# Side-chain replacements in a nanobody against a DUF6036 domain-containing protein

The target was a DUF6036 domain-containing protein from the Bacteroidota/Chlorobiota group.

Target sequence: MLSNEFKEFARLLNDQKVEYLLVGGYAVVLYGYVRYTGDIDFWINPTKKNAAKVVEVLNDFGFGSLDLGVEDFTKEDQIIQLGYPPNRIDIITSVTGLTFSDSYSNRNSFTIEGVAIQTISLEDLKKNKKASGRYKDLDDLENL

Starting nanobody, numbered sequentially along the chain: EVQLVESGGGLVQAGGSLRLSCVASGIDYDWKNAAWYRQPPGNERDWVATILETAIGYADSVKGRFTVSRDNAKNTLYLQMNSLEPEDTATYYCWDVDNRIWGQGTLVTVSS

In silico complex, binder last:
């Protein structure tokens, strides 16, 4: 299910106590709609304190040369794409239709290949898919 | 044709335990990906737990009290429910993720 690269990144997020939620295609799979997904999406809490932890994770993971700082992770509507498919990691600061604090309070934890992953709730995943309204999102919603 | 049948429900006192079973028939013994859901009276179906080949997860409301497991030789999914609370009262359904098939449901009633 997860590449070694994705597992290492998630482990670093946990070790640094980053507040995050797994969203997108991998979350859909965890709730029972198996389909191909080529990237992994982490929604992070866009506070200064949390963003500093994210920057430390990026440095530890080997993305220190990308010149990313706290400000890149505290602005709304940001998507920071790391790498390329099939191993792309997306870090996002907003999810359509949701607020981080509410979704984080409702989070579910999955153990995926020995790694704990904090994951958006099924209710919030459906809410996001409905609000986004793209063809793929509506297909996911129909199968959840 | 795959069919899923849940069993093990019933009336139990708060603090008690139940073990639910879900038996698959018509499957070729490759039942890898499954989940438990529940539907409280008058409410929508809620996710309880997922067990995939390499992943396992629990709703926060049941974590530490419920354990999902499976016996591949018997094509059977289990939900061990401990420390039951009245809020756990629901019809419990198993879900075959790969074939997208629901079971028929088994009622669990937890009394005060």
């Amino acid at each position: 299910m997860l590449s070694n690269e994705f597992k290492e990144f998630a482990r670093l997020l946990n070790d640094q106590k980053v507040e995050y939620l797994l969203v997108g295609g991998y979350a859909v799979v965890l709730y029972g709609y198996v389909r191909y997904t080529g990237d992994i999406d982490f929604w992070i809490n866009p506070t200064k304190k949390n963003a500093a932890k994210v920057v430390e994770v990026l440095n530890d993971f080997g993305f220190g040369s990308l010149d990313l700082g706290v400000e890149d992770f505290t602005k709304e509507d940001q998507i920071i794409q790391l790498g390329y498919p099939p191993n792309r990691i997306d870090i996002i600061t907003s999810v359509t239709g949701l607020t981080f604090s509410d979704s984080y309070s409702n989070r579910n934890s999955f153990t995926i290949e020995g790694v704990a992953i904090q994951t958006i709730s099924l209710e919030d995943l459906k809410k996001n898919k409905k609000a986004s309204g793209r063809y793929k999102d509506l297909d996911d919603l129909e199968n959840l | 044709e795959v069919q899923l049948v849940e069993s093990g429900g019933g009336l139990v006192q708060a603090g008690g335990s139940l073990r639910l079973s879900c038996v698959a028939s018509g499957i070729d013994y490759d039942w890898k990906n499954a989940a438990w859901y529940r539907q409280p009276p008058g409410n929508e179906r809620d996710w309880v737990a997922t067990i995939l080949e390499t992943a396992i997860g629990y709703a926060d409301s049941v974590k530490g009290r419920f354990t999902v497991s499976r016996d591949n030789a018997k094509n059977t999914l289990y939900l061990q429910m401990n420390s039951l609370e009245p809020e756990d009262t629901a019809t419990y359904y198993c879900w075959d993720v790969d074939n997208r098939i629901w079971g028929q449901g088994t009622l669990v009633t937890v009394s005060s």

All structures and binding effects described here were inferred by computation, and none was measured.

## T50I, A59Q and W95V

Together, T50I, A59Q and W95V were predicted to weaken binding, and the starting nanobody remained the parent sequence. In the binder's CDR2, Thr50 had hydrogen-bonded to the backbone of target Leu30 and packed against Phe110, while Ala59 had grazed target Asn108. Trp95 in CDR3 had grazed target Gly32. The mutant could not be placed reliably on the target. Isoleucine lacks threonine's hydroxyl, which may have mattered, but the replacements were not separated.

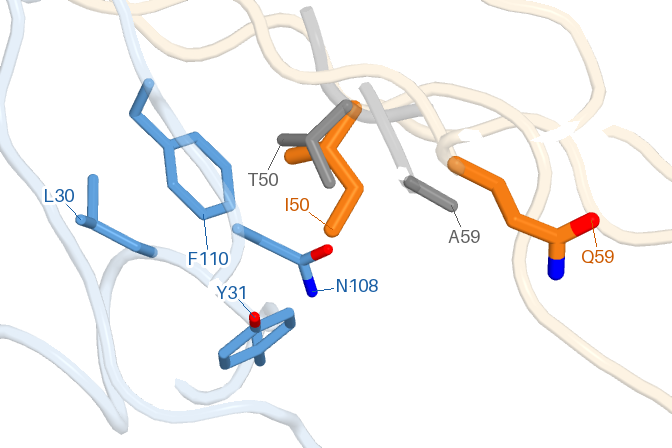
T50I and A59Q, with old side chains in gray, new ones in orange, and target Leu30, Tyr31, Asn108 and Phe110 in blue. Here and below, any dashes link polar atoms that lie close in one sampled model; the text counts only contacts that most of the models share.

## L52N

The L52N mutant's predicted affinity sank below that of the parent sequence. Leu52 in CDR2 had rested against target Met1 and Leu30, both nonpolar. No dependable binding geometry emerged for the mutant, but a polar amide would plausibly cover this hydrophobic patch less well than leucine.

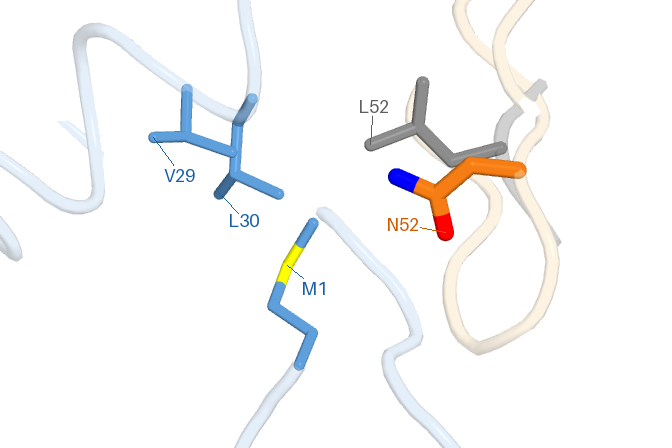
L52N with target Met1, Val29 and Leu30.

## T50K

Against the parent sequence, the T50K mutant lost on computed affinity. Its position on the target was uncertain. A long, charged lysine probably could not reproduce the fit of binder Thr50, which had reached the target's Leu30 backbone while lying against Phe110.

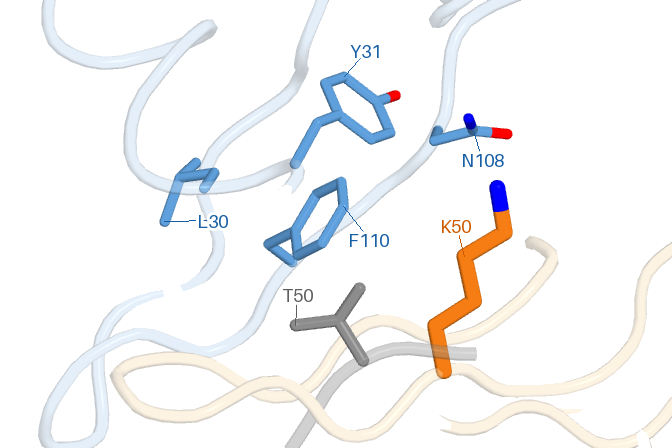
T50K with target Leu30, Tyr31, Asn108 and Phe110.

## R100W

The binder was modified through R100W, and its modelled affinity fell. Arg100 in CDR3 had packed against target Tyr33 and hydrogen-bonded to Asn143. The contacts of Trp100 could not be assigned with confidence, although a rigid, bulky indole may have been harder to accommodate than a flexible polar chain.

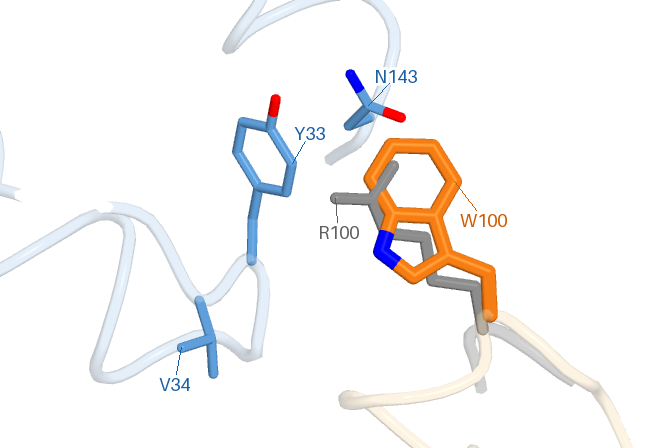
R100W with target Tyr33, Val34 and Asn143.

## I56T, G57A and R100Q

According to the prediction, combining I56T, G57A and R100Q would make binding weaker. In CDR2, Ile56 had formed a backbone-to-backbone hydrogen bond with Thr111 in a target strand, and Gly57 had lightly touched Ser109 and Phe110 of that strand. Binder Arg100 had engaged target Tyr33 and Asn143. Without a reliable model of the mutant complex, the loss could not be traced to any one replacement.

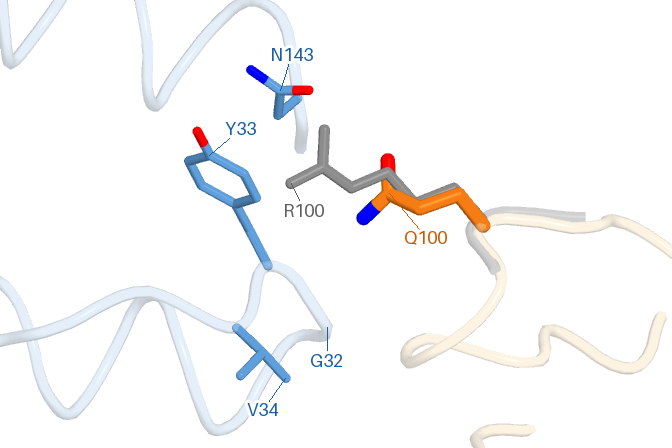
R100Q, overlaid on the parent's pose, with target Gly32, Tyr33, Val34 and Asn143.

## L52Y

The expected affinity of the L52Y mutant dropped below that of the parent sequence. Whether tyrosine kept binder Leu52's contacts with target Met1 and Leu30 was unresolved. Taken with L52N, the result suggested that this patch preferred a medium-sized aliphatic side chain to either an amide or a larger aromatic ring.

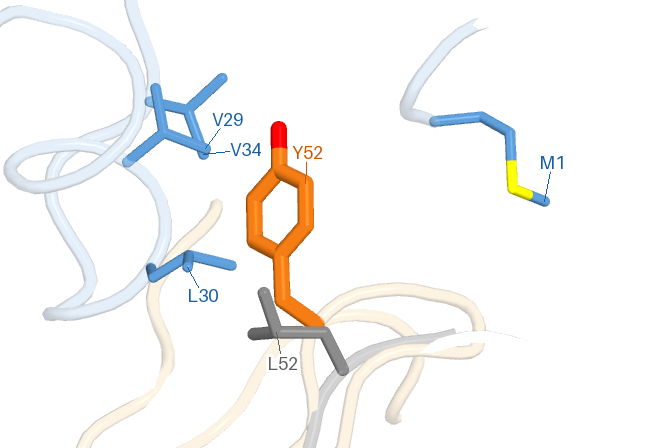
L52Y with target Met1, Val29, Leu30 and Val34.

## I56P

The I56P mutant lost to the parent sequence on predicted affinity. Binder Ile56 had paired with target Thr111 through the main chain, and the mutant had no well-defined placement. Proline lacks an amide hydrogen and restricts backbone angles, either of which could have disrupted pairing along a strand.

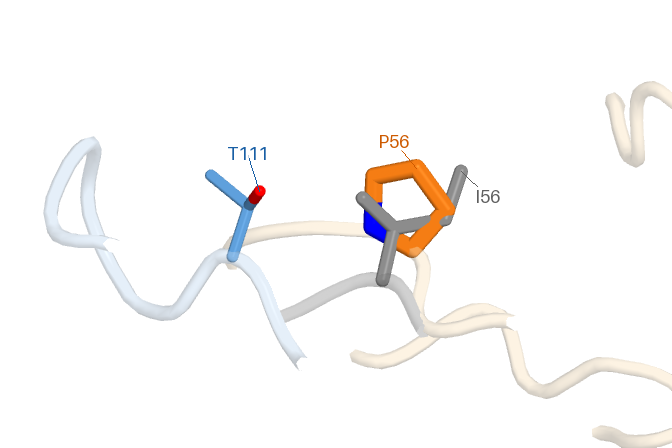
I56P, overlaid on the parent's pose, with target Thr111.

## G57S

When G57S was introduced, the binder's computed affinity declined. Gly57 had only skimmed target Ser109 and Phe110, and the serine's contacts could not be established. There may have been little room for a side chain beside the target strand, or CDR2 may have needed glycine's conformational freedom.

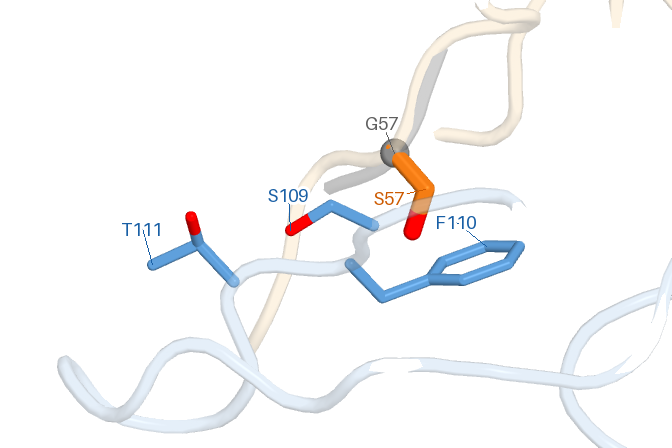
G57S, overlaid on the parent's pose, with target Ser109, Phe110 and Thr111.

## I56N, W95V and D98A

The replacements I56N, W95V and D98A were expected to make binding weaker. Binder Ile56 had bonded to the target's Thr111 backbone, while Trp95 and Asp98 in CDR3 had brushed target Gly32 and Val34, respectively. No trustworthy arrangement was obtained for the mutant. Asparagine can make the same backbone bond, so the earlier contacts did not readily explain the loss.

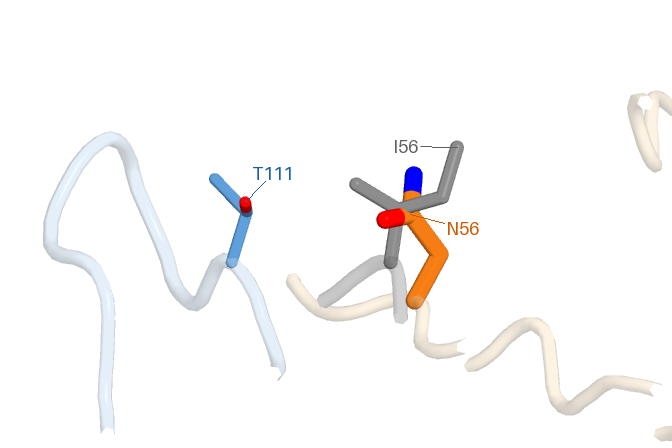
I56N with target Thr111.

## W31F, T54D and G57A

With W31F, T54D and G57A, predicted affinity fell below that of the parent sequence. Trp31 in CDR1 had made no persistent target contact. Thr54 in CDR2 had packed against target Glu113 and shared a backbone hydrogen bond with it, and Gly57 had lain beside the target strand. The mutant's orientation was uncertain. Another loss on replacing Gly57 was suggestive, but did not isolate the cause.

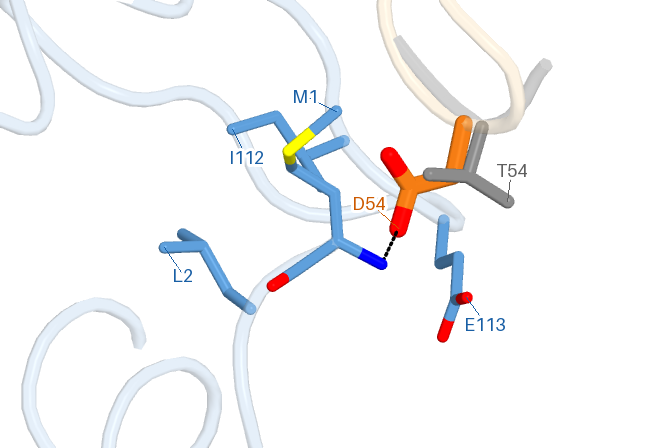
T54D with target Met1, Leu2, Ile112 and Glu113.

## T54D

Against the parent sequence, the T54D mutant won on predicted affinity by a large margin and became the new parent. Binder Asp54 kept threonine's packing and backbone bond with target Glu113. It also packed against target Met1 and hydrogen-bonded to its backbone. This hold on the target's N terminus apparently outweighed both the nearby negative charge of Glu113 and the loss of a hydrogen bond from the binder's Asp60 backbone to target Asn108. The preceding mutant's loss therefore probably involved W31F, G57A or both.

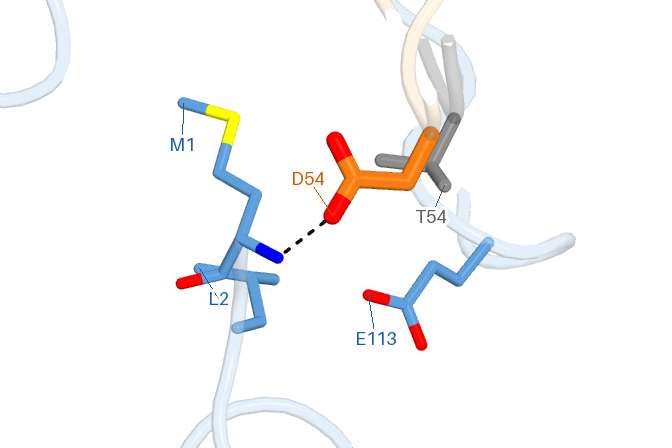
T54D with target Met1, Leu2 and Glu113.

## D54R

The binder was next altered through D54R, and its modelled affinity decreased. Arg54 retained the packing and backbone bond with target Glu113 and replaced the like-charge pairing with a salt bridge, but it lost aspartate's contacts with target Met1. Engaging Met1 thus seemed to matter more than complementing the charge of Glu113. Asp54 was kept.

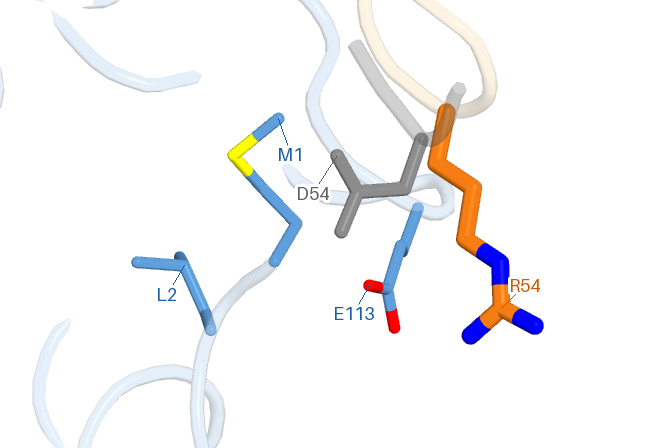
D54R with target Met1, Leu2 and Glu113.

## T50S, Y58G and V97L

On this prediction, T50S, Y58G and V97L would make binding much weaker. Binder Thr50 had bonded to the target's Leu30 backbone, Tyr58 in CDR2 had grazed target Asn108 and Ser109, and Val97 in CDR3 had packed against target Gly32 and Val34. The mutant could not be positioned with confidence. Loss of threonine's methyl group, added flexibility from glycine and crowding by leucine were all possible causes.

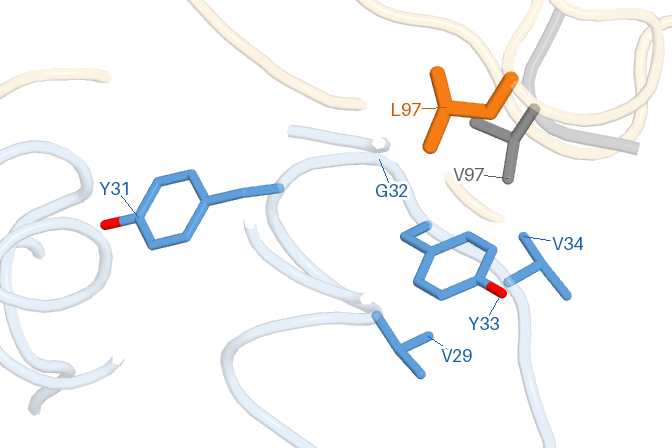
V97L with target Val29, Tyr31, Gly32, Tyr33 and Val34.

## D54Y, Y58S and R100Q

The computed affinity of the mutant carrying D54Y, Y58S and R100Q rose above that of the parent sequence, and all three replacements were carried forward. Binder Tyr54 gave up the hydrogen bond to target Met1 but still packed against Met1 and Glu113, keeping the Glu113 backbone bond without aspartate's like charge. Binder Ser58 only grazed target Asn108. Gln100 exchanged arginine's packing and hydrogen bond with target Tyr33, both present in this parent, for light contact with Gly32, Tyr33 and Val34. The binder's Asp60 backbone regained its bond to target Asn108. Relief of charge repulsion was a plausible contributor, although no replacement was tested alone.

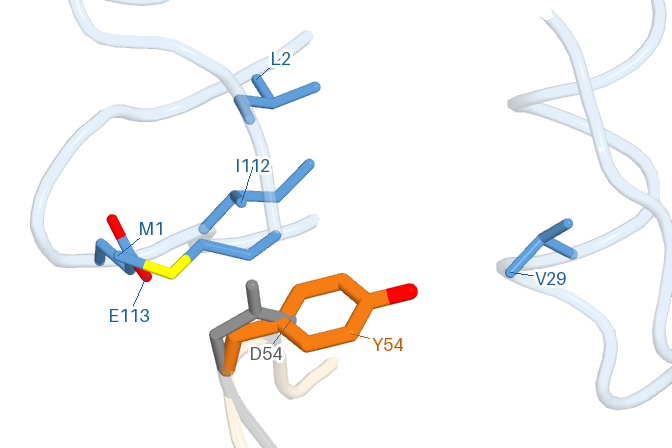
D54Y with target Met1, Leu2, Val29, Ile112 and Glu113.

## I56K, G57R and S58T

Compared with the parent sequence, the mutant with I56K, G57R and S58T lost heavily on predicted affinity. Binder Ile56, Gly57 and Ser58 had run alongside the target strand from Thr111 to Asn108, with Ile56 supplying the backbone bond. No reliable complex emerged. Adjacent long, positive side chains, one of them replacing glycine, may have obstructed this close approach.

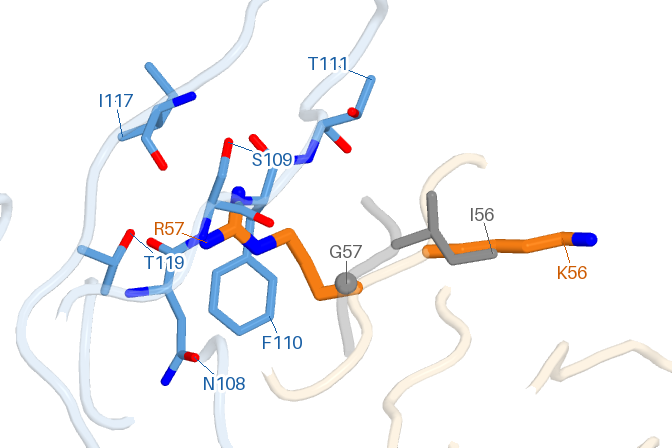
G57R and I56K, overlaid on the parent's pose, with target residues including Asn108, Ser109, Phe110 and Thr111.

## I56Y

The binder was modified through I56Y, and its predicted affinity rose, making this mutant the parent sequence. Tyr56 preserved isoleucine's backbone bond to target Thr111 and added packing against that residue. Elsewhere, framework Tyr37 gained packing against target Leu122 relative to the previous parent. Tyrosine suits extended backbones, and its ring probably added contact surface without disturbing the strand pairing.

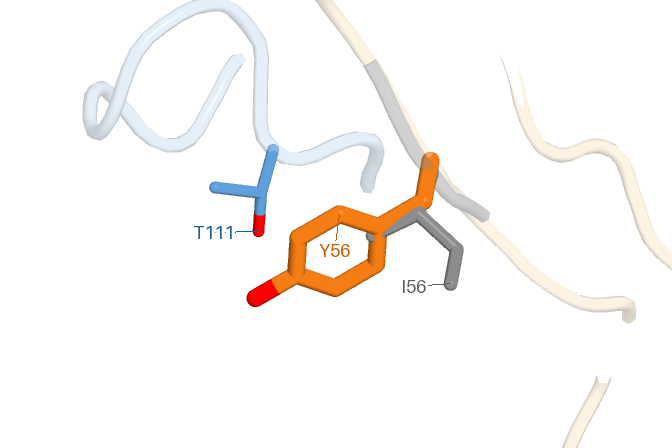
I56Y with target Thr111.

## Y29D, W31F and S58Y

With Y29D, W31F and S58Y, expected affinity stayed about level with that of the parent sequence, which was retained. Binder positions 29 and 31 in CDR1 made no lasting target contact before or after replacement. Binder Tyr58, like Ser58, only brushed target Asn108 and Ser109. The result was consistent with all three positions lying outside the core interface.

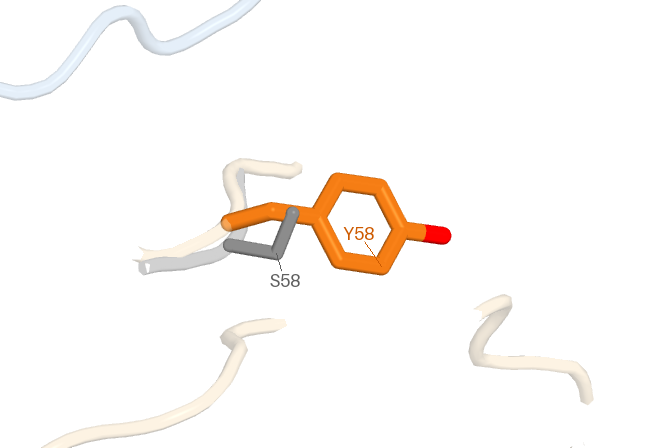
S58Y, with no target residue near enough to be drawn.

## T54Y, I56Y, Y58S and R100Q in the final design

The best design overall was the I56Y mutant, which also inherited Tyr54, Ser58 and Gln100. Its interface was modelled with confidence, and its predicted binding was far stronger than that of the starting nanobody.

Final sequence: EVQLVESGGGLVQAGGSLRLSCVASGIDYDWKNAAWYRQPPGNERDWVATILEYAYGSADSVKGRFTVSRDNAKNTLYLQMNSLEPEDTATYYCWDVDNQIWGQGTLVTVSS

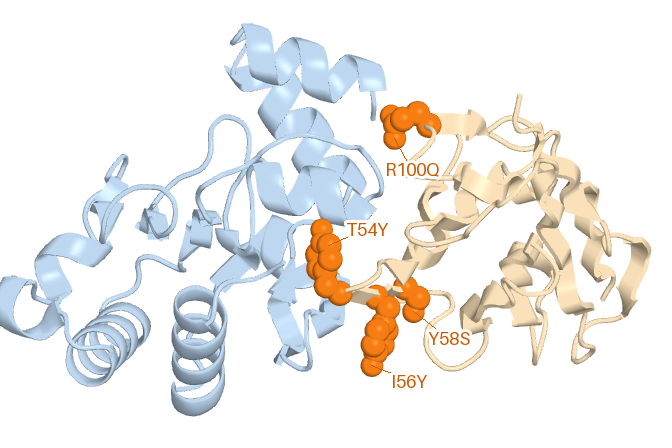
The final complex, with the target in pale blue, the binder in pale orange and side chains that differ from the start as orange spheres.

The predictions favored a binder whose CDR2 backbone paired with target Thr111 and Glu113 through positions 56 and 54, with Ala55 packed against target Ile112 between them. Tyrosine was preferred at 56. At 54, the favored side chains reached target Met1: aspartate or, alongside other replacements, tyrosine. The better designs also kept glycine at 57, a small hydroxyl-bearing threonine at 50 for the target's Leu30 backbone, and an aliphatic leucine at 52 to pack against the same residue.

Aromatic and nonpolar side chains completed the modelled interface. Framework Tyr37 bonded to the target's Tyr31 backbone and packed against Leu122, while framework Trp47 covered target Tyr31, Asn108 and Phe110. In CDR3, Trp95 bonded to the backbone of target Gly32 and packed against Gly32 and Tyr33, with Val97 also resting on Gly32. Framework Asp46 lay near the like-charged target Glu123, a possible liability that went untested.

Binder positions 29, 31 and 58 appeared to tolerate some change. The predictions disfavored lysine at 50, asparagine or tyrosine at 52, proline at 56, tryptophan at 100 and every mutant that replaced Gly57. They also disfavored arginine at 54, which gained a salt bridge to target Glu113 but gave up contact with Met1.